The site on 2-amino-4-hydroxy-6-hydroxymethyldihydropteridine pyrophosphokinase from Bacteroidota poses a mixed chemical problem. An exposed strand edge offers backbone hydrogen bonds, and beside it lies a hydrophobic patch bordered by acidic side chains. A binder has to cover the nonpolar surface while leaving those charges solvated or paired.

Target sequence: MHTYYFLLGSNVGNRKENLTKAIDVIHKEIGTVIARSSVYETEPWGLKDQPDFYNMAIEVHSAMDPEKVFVKVKEIEQLLERENNIKWGPRSIDVDILYCDQIVMKKDHLQIPHPQIYNRNFVLIPLMEIAGDYTDPVKKHTIEEIYDACEDECEVFMLDD

Starting minibinder, 63 residues: MRYRVTKEIIKKMKKILEEWLKENGLTEKDENDEDVIYSFYLKYGDKYGYSFRAMAFLVLFYR

A model of the two together, with the target as the first chain:
Amino acid sequence: MHTYYFLLGSNVGNRKENLTKAIDVIHKEIGTVIARSSVYETEPWGLKDQPDFYNMAIEVHSAMDPEKVFVKVKEIEQLLERENNIKWGPRSIDVDILYCDQIVMKKDHLQIPHPQIYNRNFVLIPLMEIAGDYTDPVKKHTIEEIYDACEDECEVFMLDD
Amino acid sequence: MRYRVTKEIIKKMKKILEEWLKENGLTEKDENDEDVIYSFYLKYGDKYGYSFRAMAFLVLFYR
Repeated sequence: MHTYYFLLGSNVGNRKENLTKAIDVIHKEIGTVIARSSVYETEPWGLKDQPDFYNMAIEVHSAMDPEKVFVKVKEIEQLLERENNIKWGPRSIDVDILYCDQIVMKKDHLQIPHPQIYNRNFVLIPLMEIAGDYTDPVKKHTIEEIYDACEDECEVFMLDD
Repeated sequence: MRYRVTKEIIKKMKKILEEWLKENGLTEKDENDEDVIYSFYLKYGDKYGYSFRAMAFLVLFYR
């Protein structure tokens, strides 16, 4: 049994609905969703002609190994693209594997921990909400400590109903 | 509601919490008590315009 942390992202269509659909499919196809962060809004990095991203971090318990989870993640992304009735349109959801237990894996198609964690507020802030005291297996620091050291100036907003 | 999350805001709110805890004879160990954090929210939530969820996030995830 593994503990996974995922980052979900959407900047096309009904962004909250896309996140909810992704969580439902992950729960059915990958494993039990244990926790989820608030939804966070971030301004696009370097590109102003794109809508703001909604991002969310989730904790999932699964018996699947990381390579099988990666395959399922890609299938989920493709599935949710087709639900937009735009056959070749932009992807409505991104699903990224951030961590799997204390596993360190560096392959051409799959890196765990995810390389974007260390320098991106839009990853660290949602992840910190649900896993601030989780210790990164490479840096040997908690997510909170990594966030404190991060120099990203991207503005991130917590959405709270 | 949309709440900006920055290190400056987090540091500010944690400092206010630390001072409030001292004023009430409490310590960092009492931060695990939801009633203590809710009392903090009742005093400062409206002043800074935060919901309980947002304030709890800003002051507690550094534990």

All structures and outcomes here are computed, and none has experimental confirmation. At the start, binder residues 1 to 5 pair with the target strand spanning V156 to D160. Each design is compared with the reference, the best design so far.

## Design 1: T6L

T6L changes a binder loop residue that only grazes target Y147. The model predicts greatly impaired binding. No reliable pose emerges, and so slight an original contact does not explain the loss.

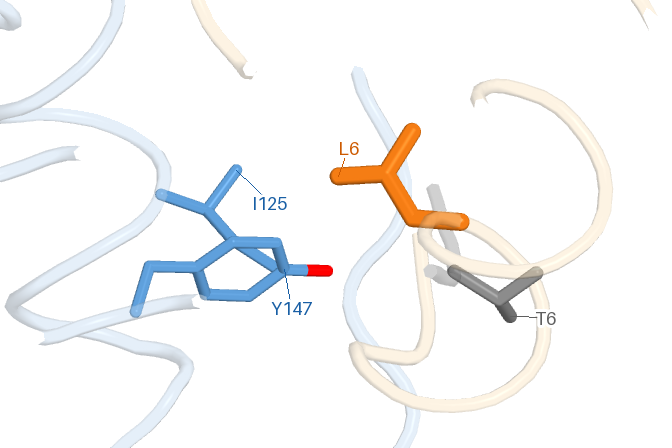
T6L, laid onto the earlier pose near target I125 and Y147, with the old side chain gray, the new one orange and target residues blue. The close-ups each come from a single predicted structure, whose polar contacts are dashed; the description keeps to bonds found in a majority of the models.

## Design 2: Y3R

Binder strand residue Y3 shares a backbone hydrogen bond with target M158 and rests against target D160. The Y3R variant's predicted binding is far weaker than the reference's. The binder cannot be placed confidently, suggesting that a charge complementary to D160 is no substitute for the ring.

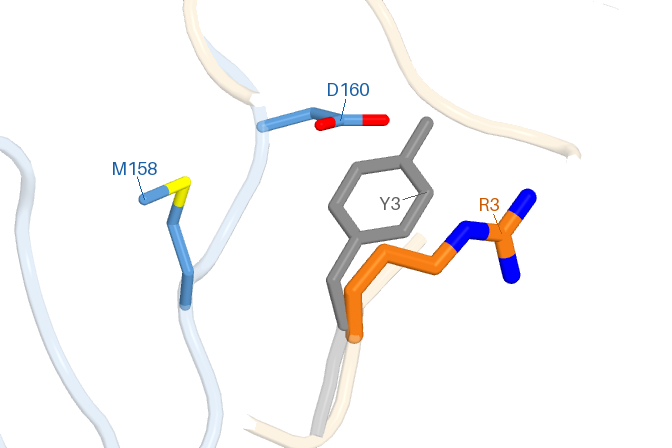
Y3R with target M158 and D160.

## Design 3: R2W/R53S

Binder strand residue R2 forms a salt bridge with target E41 and lies against F157 and L159, while R53 in helix 4 hydrogen-bonds to target S38 and touches D160. The model suggests that R2W/R53S lowers affinity. W2 spreads over more surface, including target Y40 and Y54, but loses the salt bridge, and S53 hydrogen-bonds to D160. Removing positive charge near an acidic surface may be the cost, though neither mutation is isolated.

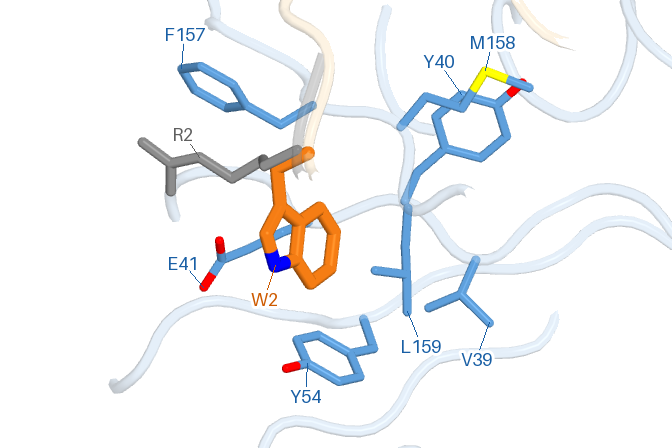
R2W with target Y40, E41, Y54, F157 and L159.

## Design 4: V5K/F57W

Binder loop residue V5 contacts target I125 and pairs with the V156 backbone; F57 in helix 4 covers target Y40, I125, E129 and M158. If tested, V5K/F57W is expected to fall far behind the reference. Its pose is uncertain. Either a buried charge or an oversized ring could be responsible.

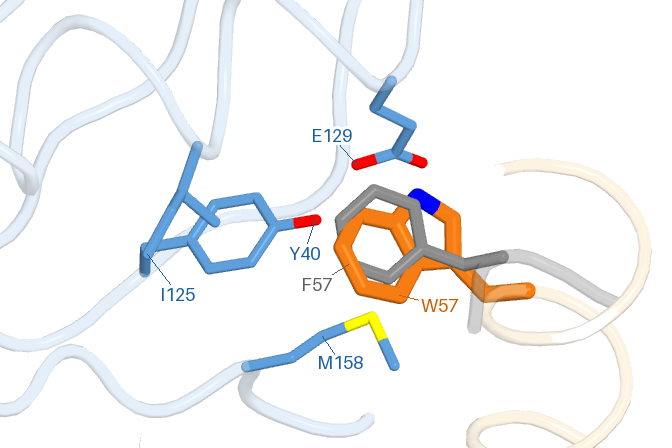
F57W with target Y40, I125, E129 and M158.

## Design 5: R2K

R2K replaces the binder arginine that meets target E41, F157 and L159. Modelled binding is essentially unaltered, so the reference stays. Lysine keeps the salt bridge and both nonpolar contacts, suggesting that either long, positive side chain serves.

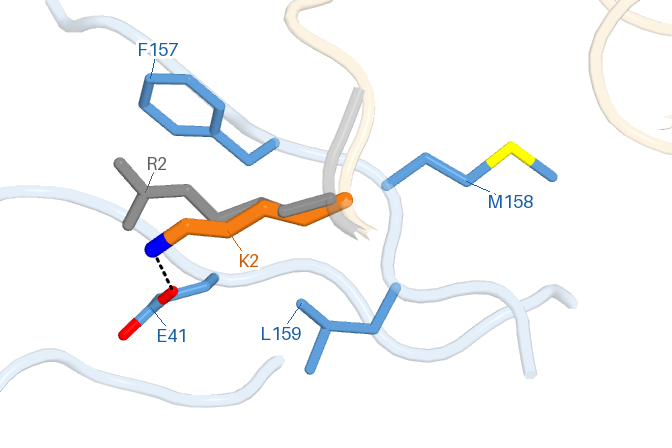
R2K with target E41, F157, M158 and L159.

## Design 6: V5S

V5S puts a small polar residue where the binder's valine meets target I125 and V156. Predicted binding is much weaker than the reference's. No dependable pose results. Serine can make the same backbone bond, so the missing nonpolar, branched side chain is the likely cause.

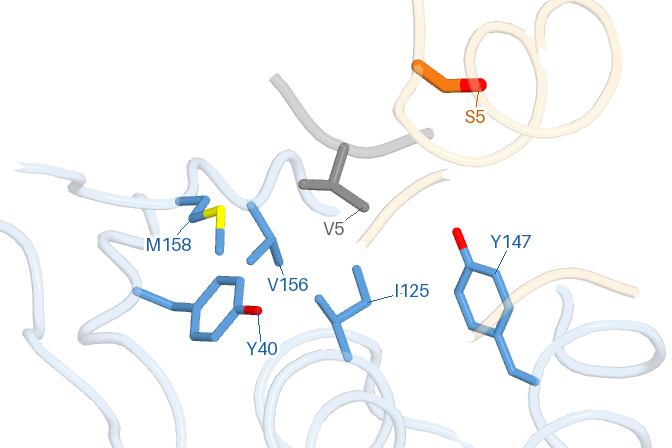
V5S, laid onto the earlier pose near target I125, V156 and M158.

## Design 7: T6M

T6M lengthens the binder loop residue at the edge of target Y147. The model suggests that this leaves affinity far lower. As with leucine, placement is unreliable. Threonine may cap the start of helix 1 with its hydroxyl, which neither replacement could do.

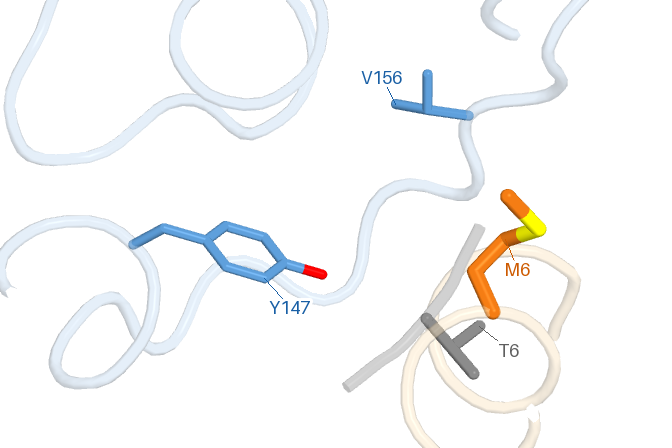
T6M, laid onto the earlier pose near target Y147 and V156.

## Design 8: K14R

K14, in binder helix 1, has no persistent target contact. K14R is expected to come out ahead of the reference, and it is carried forward. R14 also makes no lasting contact. Elsewhere, binder F61 gains target Y147, while R2 leaves target L159 and K7 loses one hydrogen bond to Y147. These shifts do not clearly explain the gain.

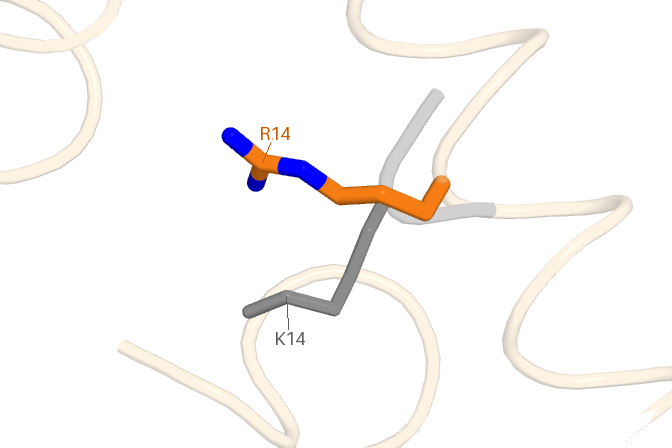
K14R, with no target residue close enough to draw.

## Design 9: Y3R

Y3R, now alongside K14R, replaces the binder tyrosine beside target M158 and D160. The model predicts severely impaired binding. R3 keeps only the backbone bond, and binder R53 loses its contacts with M158 and D160, including a salt bridge. The tyrosine may therefore help position R53.

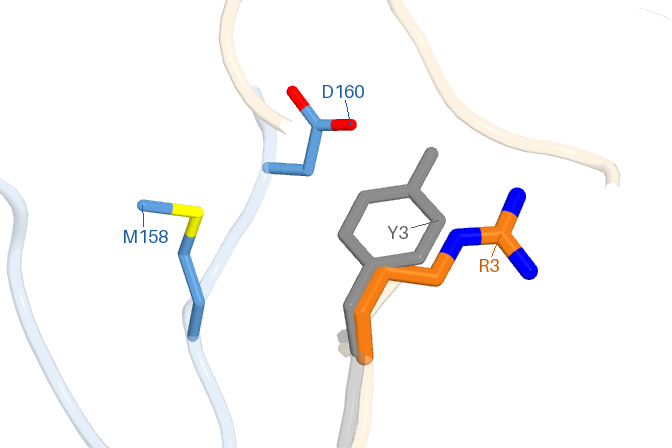
Y3R with target M158 and D160.

## Design 10: Y3M

Y3M puts a flexible nonpolar chain in place of the binder ring lying on target D160. Computed binding is weaker than the reference's. M3 keeps the backbone bond and touches target M158, but binder R53 trades packing against target S38 and M158 and a salt bridge with E129 for a bond to the L159 backbone. Methionine seems to replace the ring only in part.

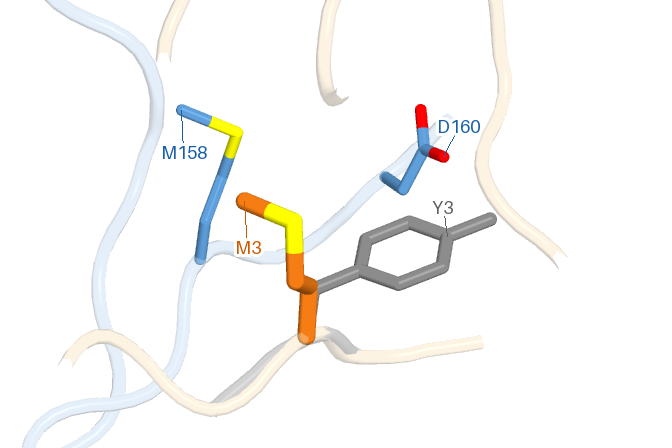
Y3M with target M158 and D160.

## Design 11: Y62R

Y62, in the binder's terminal loop, lies against target E144, Y147 and D148 and hydrogen-bonds to D148. The model suggests that Y62R raises affinity, and it joins K14R in the reference. R62 forms a salt bridge with E144 and touches target G132. The charge pairing, with small gains near the binder's N-terminus, plausibly outweighs the loss of binder F61's packing and of R53's salt bridge to target D160.

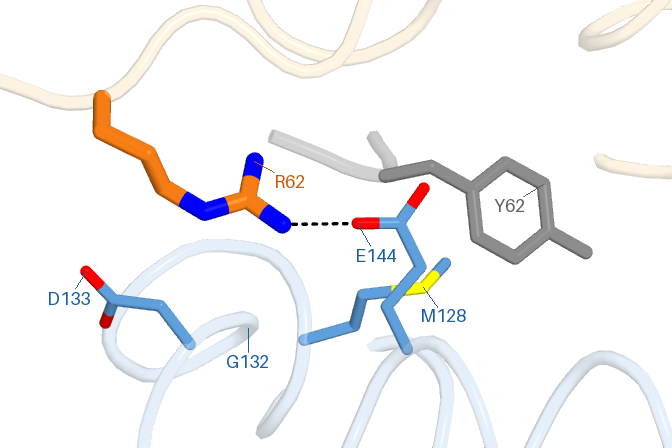
Y62R near target M128, G132, D133 and E144, with the old binder laid onto the new pose.

## Design 12: Y3R

In this reference, binder Y3 leans on both target M158 and D160. If tested, Y3R is expected to trail by a wide margin. R3 does form a salt bridge with D160, but binder S51 loses its hydrogen bond there, and L60 leaves target M128 and E144. One new charge pair apparently cannot offset the wider disturbance.

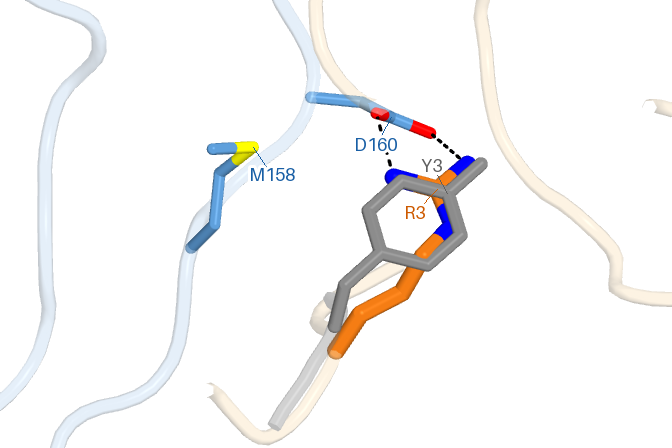
Y3R with target M158 and D160.

## Design 13: Y3F/R53L

Y3F/R53L removes the hydroxyl from the binder ring beside target M158 and D160, along with the arginine that bonds to target S38 and E129. Predicted binding is greatly impaired. The pose shifts: F3 retains the backbone bond, L53 finds no stable partner, and binder F57 loses target Y40 and I125. Losing R53's polar contacts is a plausible cause, but Y3F may contribute.

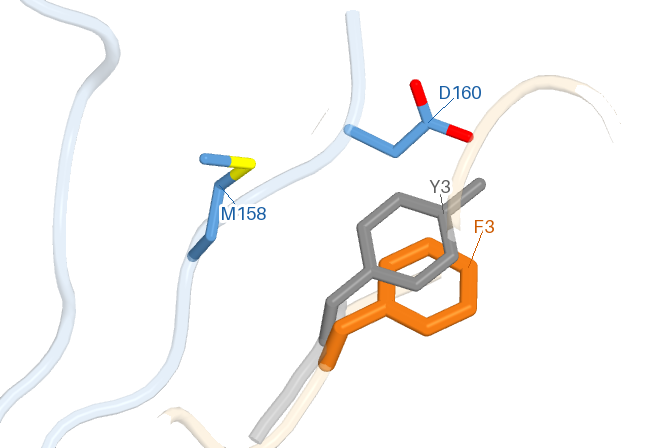
Y3F with target M158 and D160.

## Design 14: K43E/A54M

Binder K43 in helix 3 has no regular target contact, and A54 in helix 4 just brushes target M158 and D160. The K43E/A54M variant is predicted to bind more strongly than the reference, and both mutations are kept. M54 settles against M158, E43 stays unengaged, and binder F57 loses target Y40. Fuller nonpolar packing may explain the gain, although the two mutations are not separated.

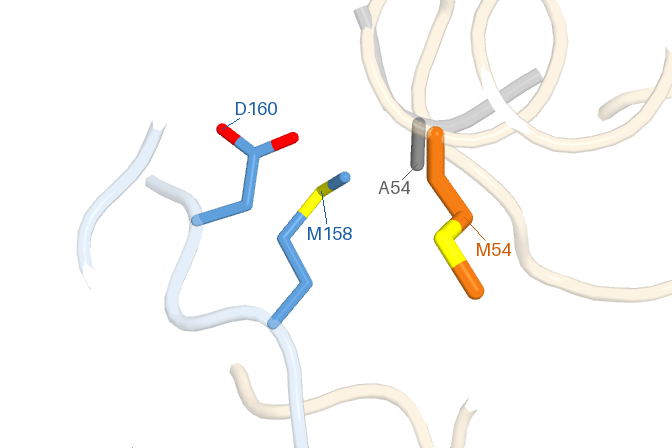
A54M with target M158 and D160.

## Design 15: T6I

T6I keeps the branching of the binder threonine that skims target Y147. The model suggests much lower affinity. No trustworthy pose is found. All three nonpolar replacements fare alike, consistent with a structural role for the hydroxyl.

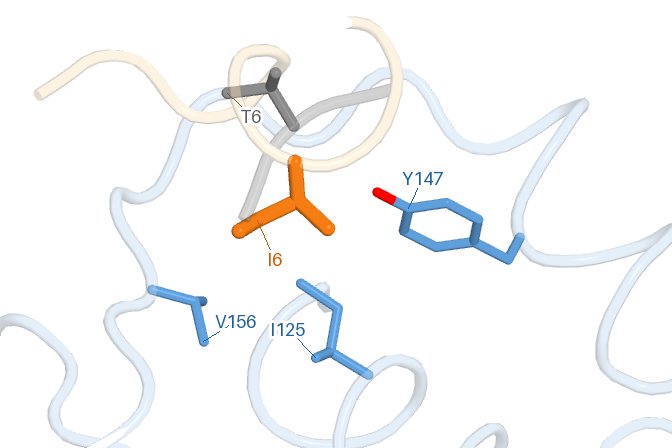
T6I with target I125, Y147 and V156.

## Design 16: R2V/F57K

Binder R2 pairs with target E41, and F57 now covers target I125, M128, E129 and M158. R2V/F57K is expected to land far behind the reference. V2 still touches target F157 and L159 but has no salt bridge, while K57 leaves the patch for target S38, which loses its hydrogen bond with binder R53. Both the lost charge pair and the uncovered patch probably matter.

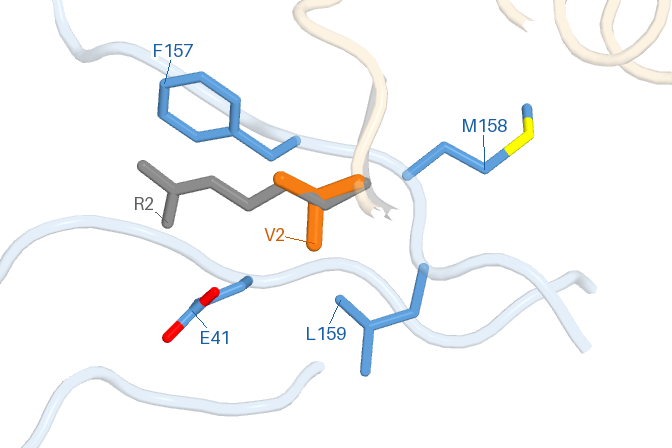
R2V with target E41, F157, M158 and L159.

## Design 17: V5A/I10L

V5A/I10L trims the binder valine on target I125 and reshapes a helix 1 residue in faint contact with target M128 and Y147. Modelled binding is sharply impaired. The pose is unresolved. Alanine may underfill the valine's space, as serine might, but an effect of I10L cannot be excluded.

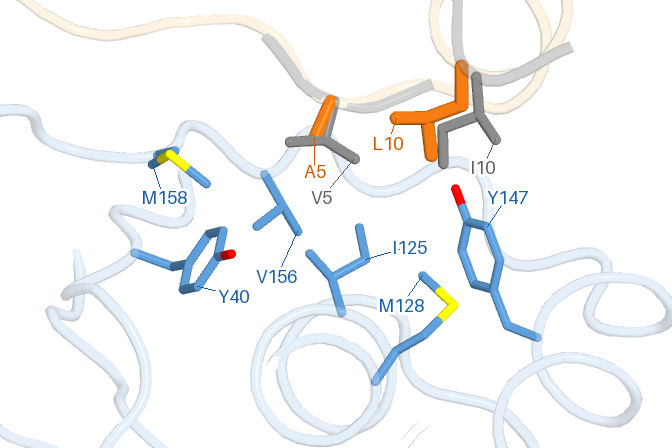
V5A/I10L with target I125, M128, Y147 and V156.

## Design 18: V5M/S51H

Binder V5 meets target I125 and V156, and loop residue S51 hydrogen-bonds to target D160. Predicted binding of V5M/S51H is far weaker than the reference's. Without a reliable pose the cause is unclear, though either larger side chain could crowd the strand pairing.

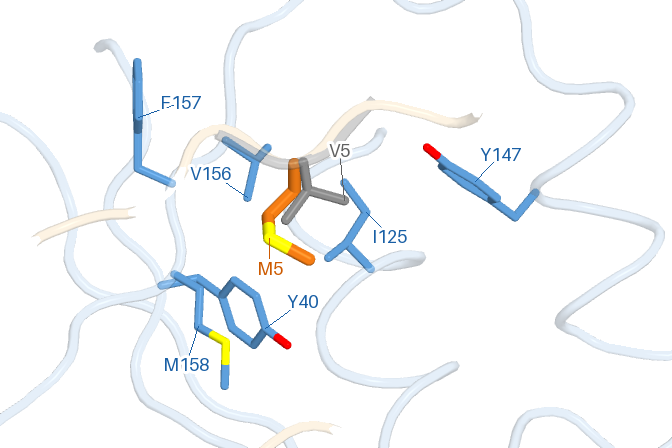
V5M with target I125, V156 and M158.

## What the predictions favor

The best design overall is design 14, which carries K14R/K43E/A54M/Y62R. Its modelled interface is confident, and it is predicted to bind far better than the start.

Final sequence: MRYRVTKEIIKKMRKILEEWLKENGLTEKDENDEDVIYSFYLEYGDKYGYSFRMMAFLVLFRR

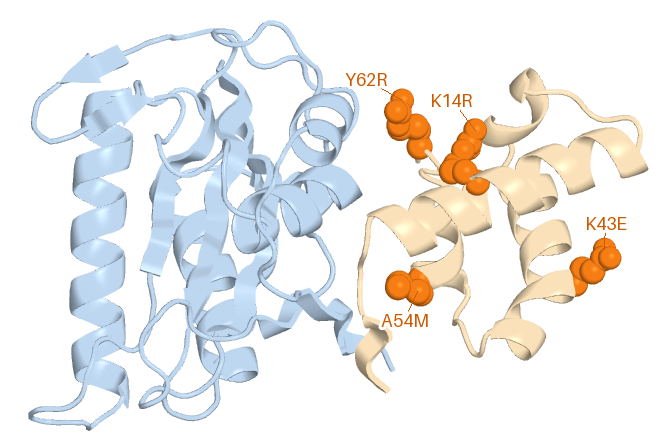
The final complex, with the target pale blue, the binder pale orange and side chains that differ from the start as orange spheres.

The predictions favor a binder whose M1, Y3 and V5 pair with the backbone of target D160, M158 and V156. Along this segment they prefer arginine or lysine at position 2 for target E41, tyrosine at 3, valine at 5 and threonine at 6. Binder R4 pairs with target E155, and K7 bonds to the backbone around target D148, though neither is varied.

Beside the strand, nonpolar binder residues M54, F57 and L60 together cover target I125, M128 and M158. Polar partners line the rim: binder S51 for target D160, R53 for S38 and E129, and R62 for E144. Arginine is also favored at position 14, for no evident reason.

The predictions argue against nonpolar replacements for T6, serine at 5, and methionine or especially arginine at 3, even when the arginine makes a salt bridge. On the less direct evidence of paired mutations, they also discourage other changes to V5, replacing F57, and removing the positive charge at 2 or 53.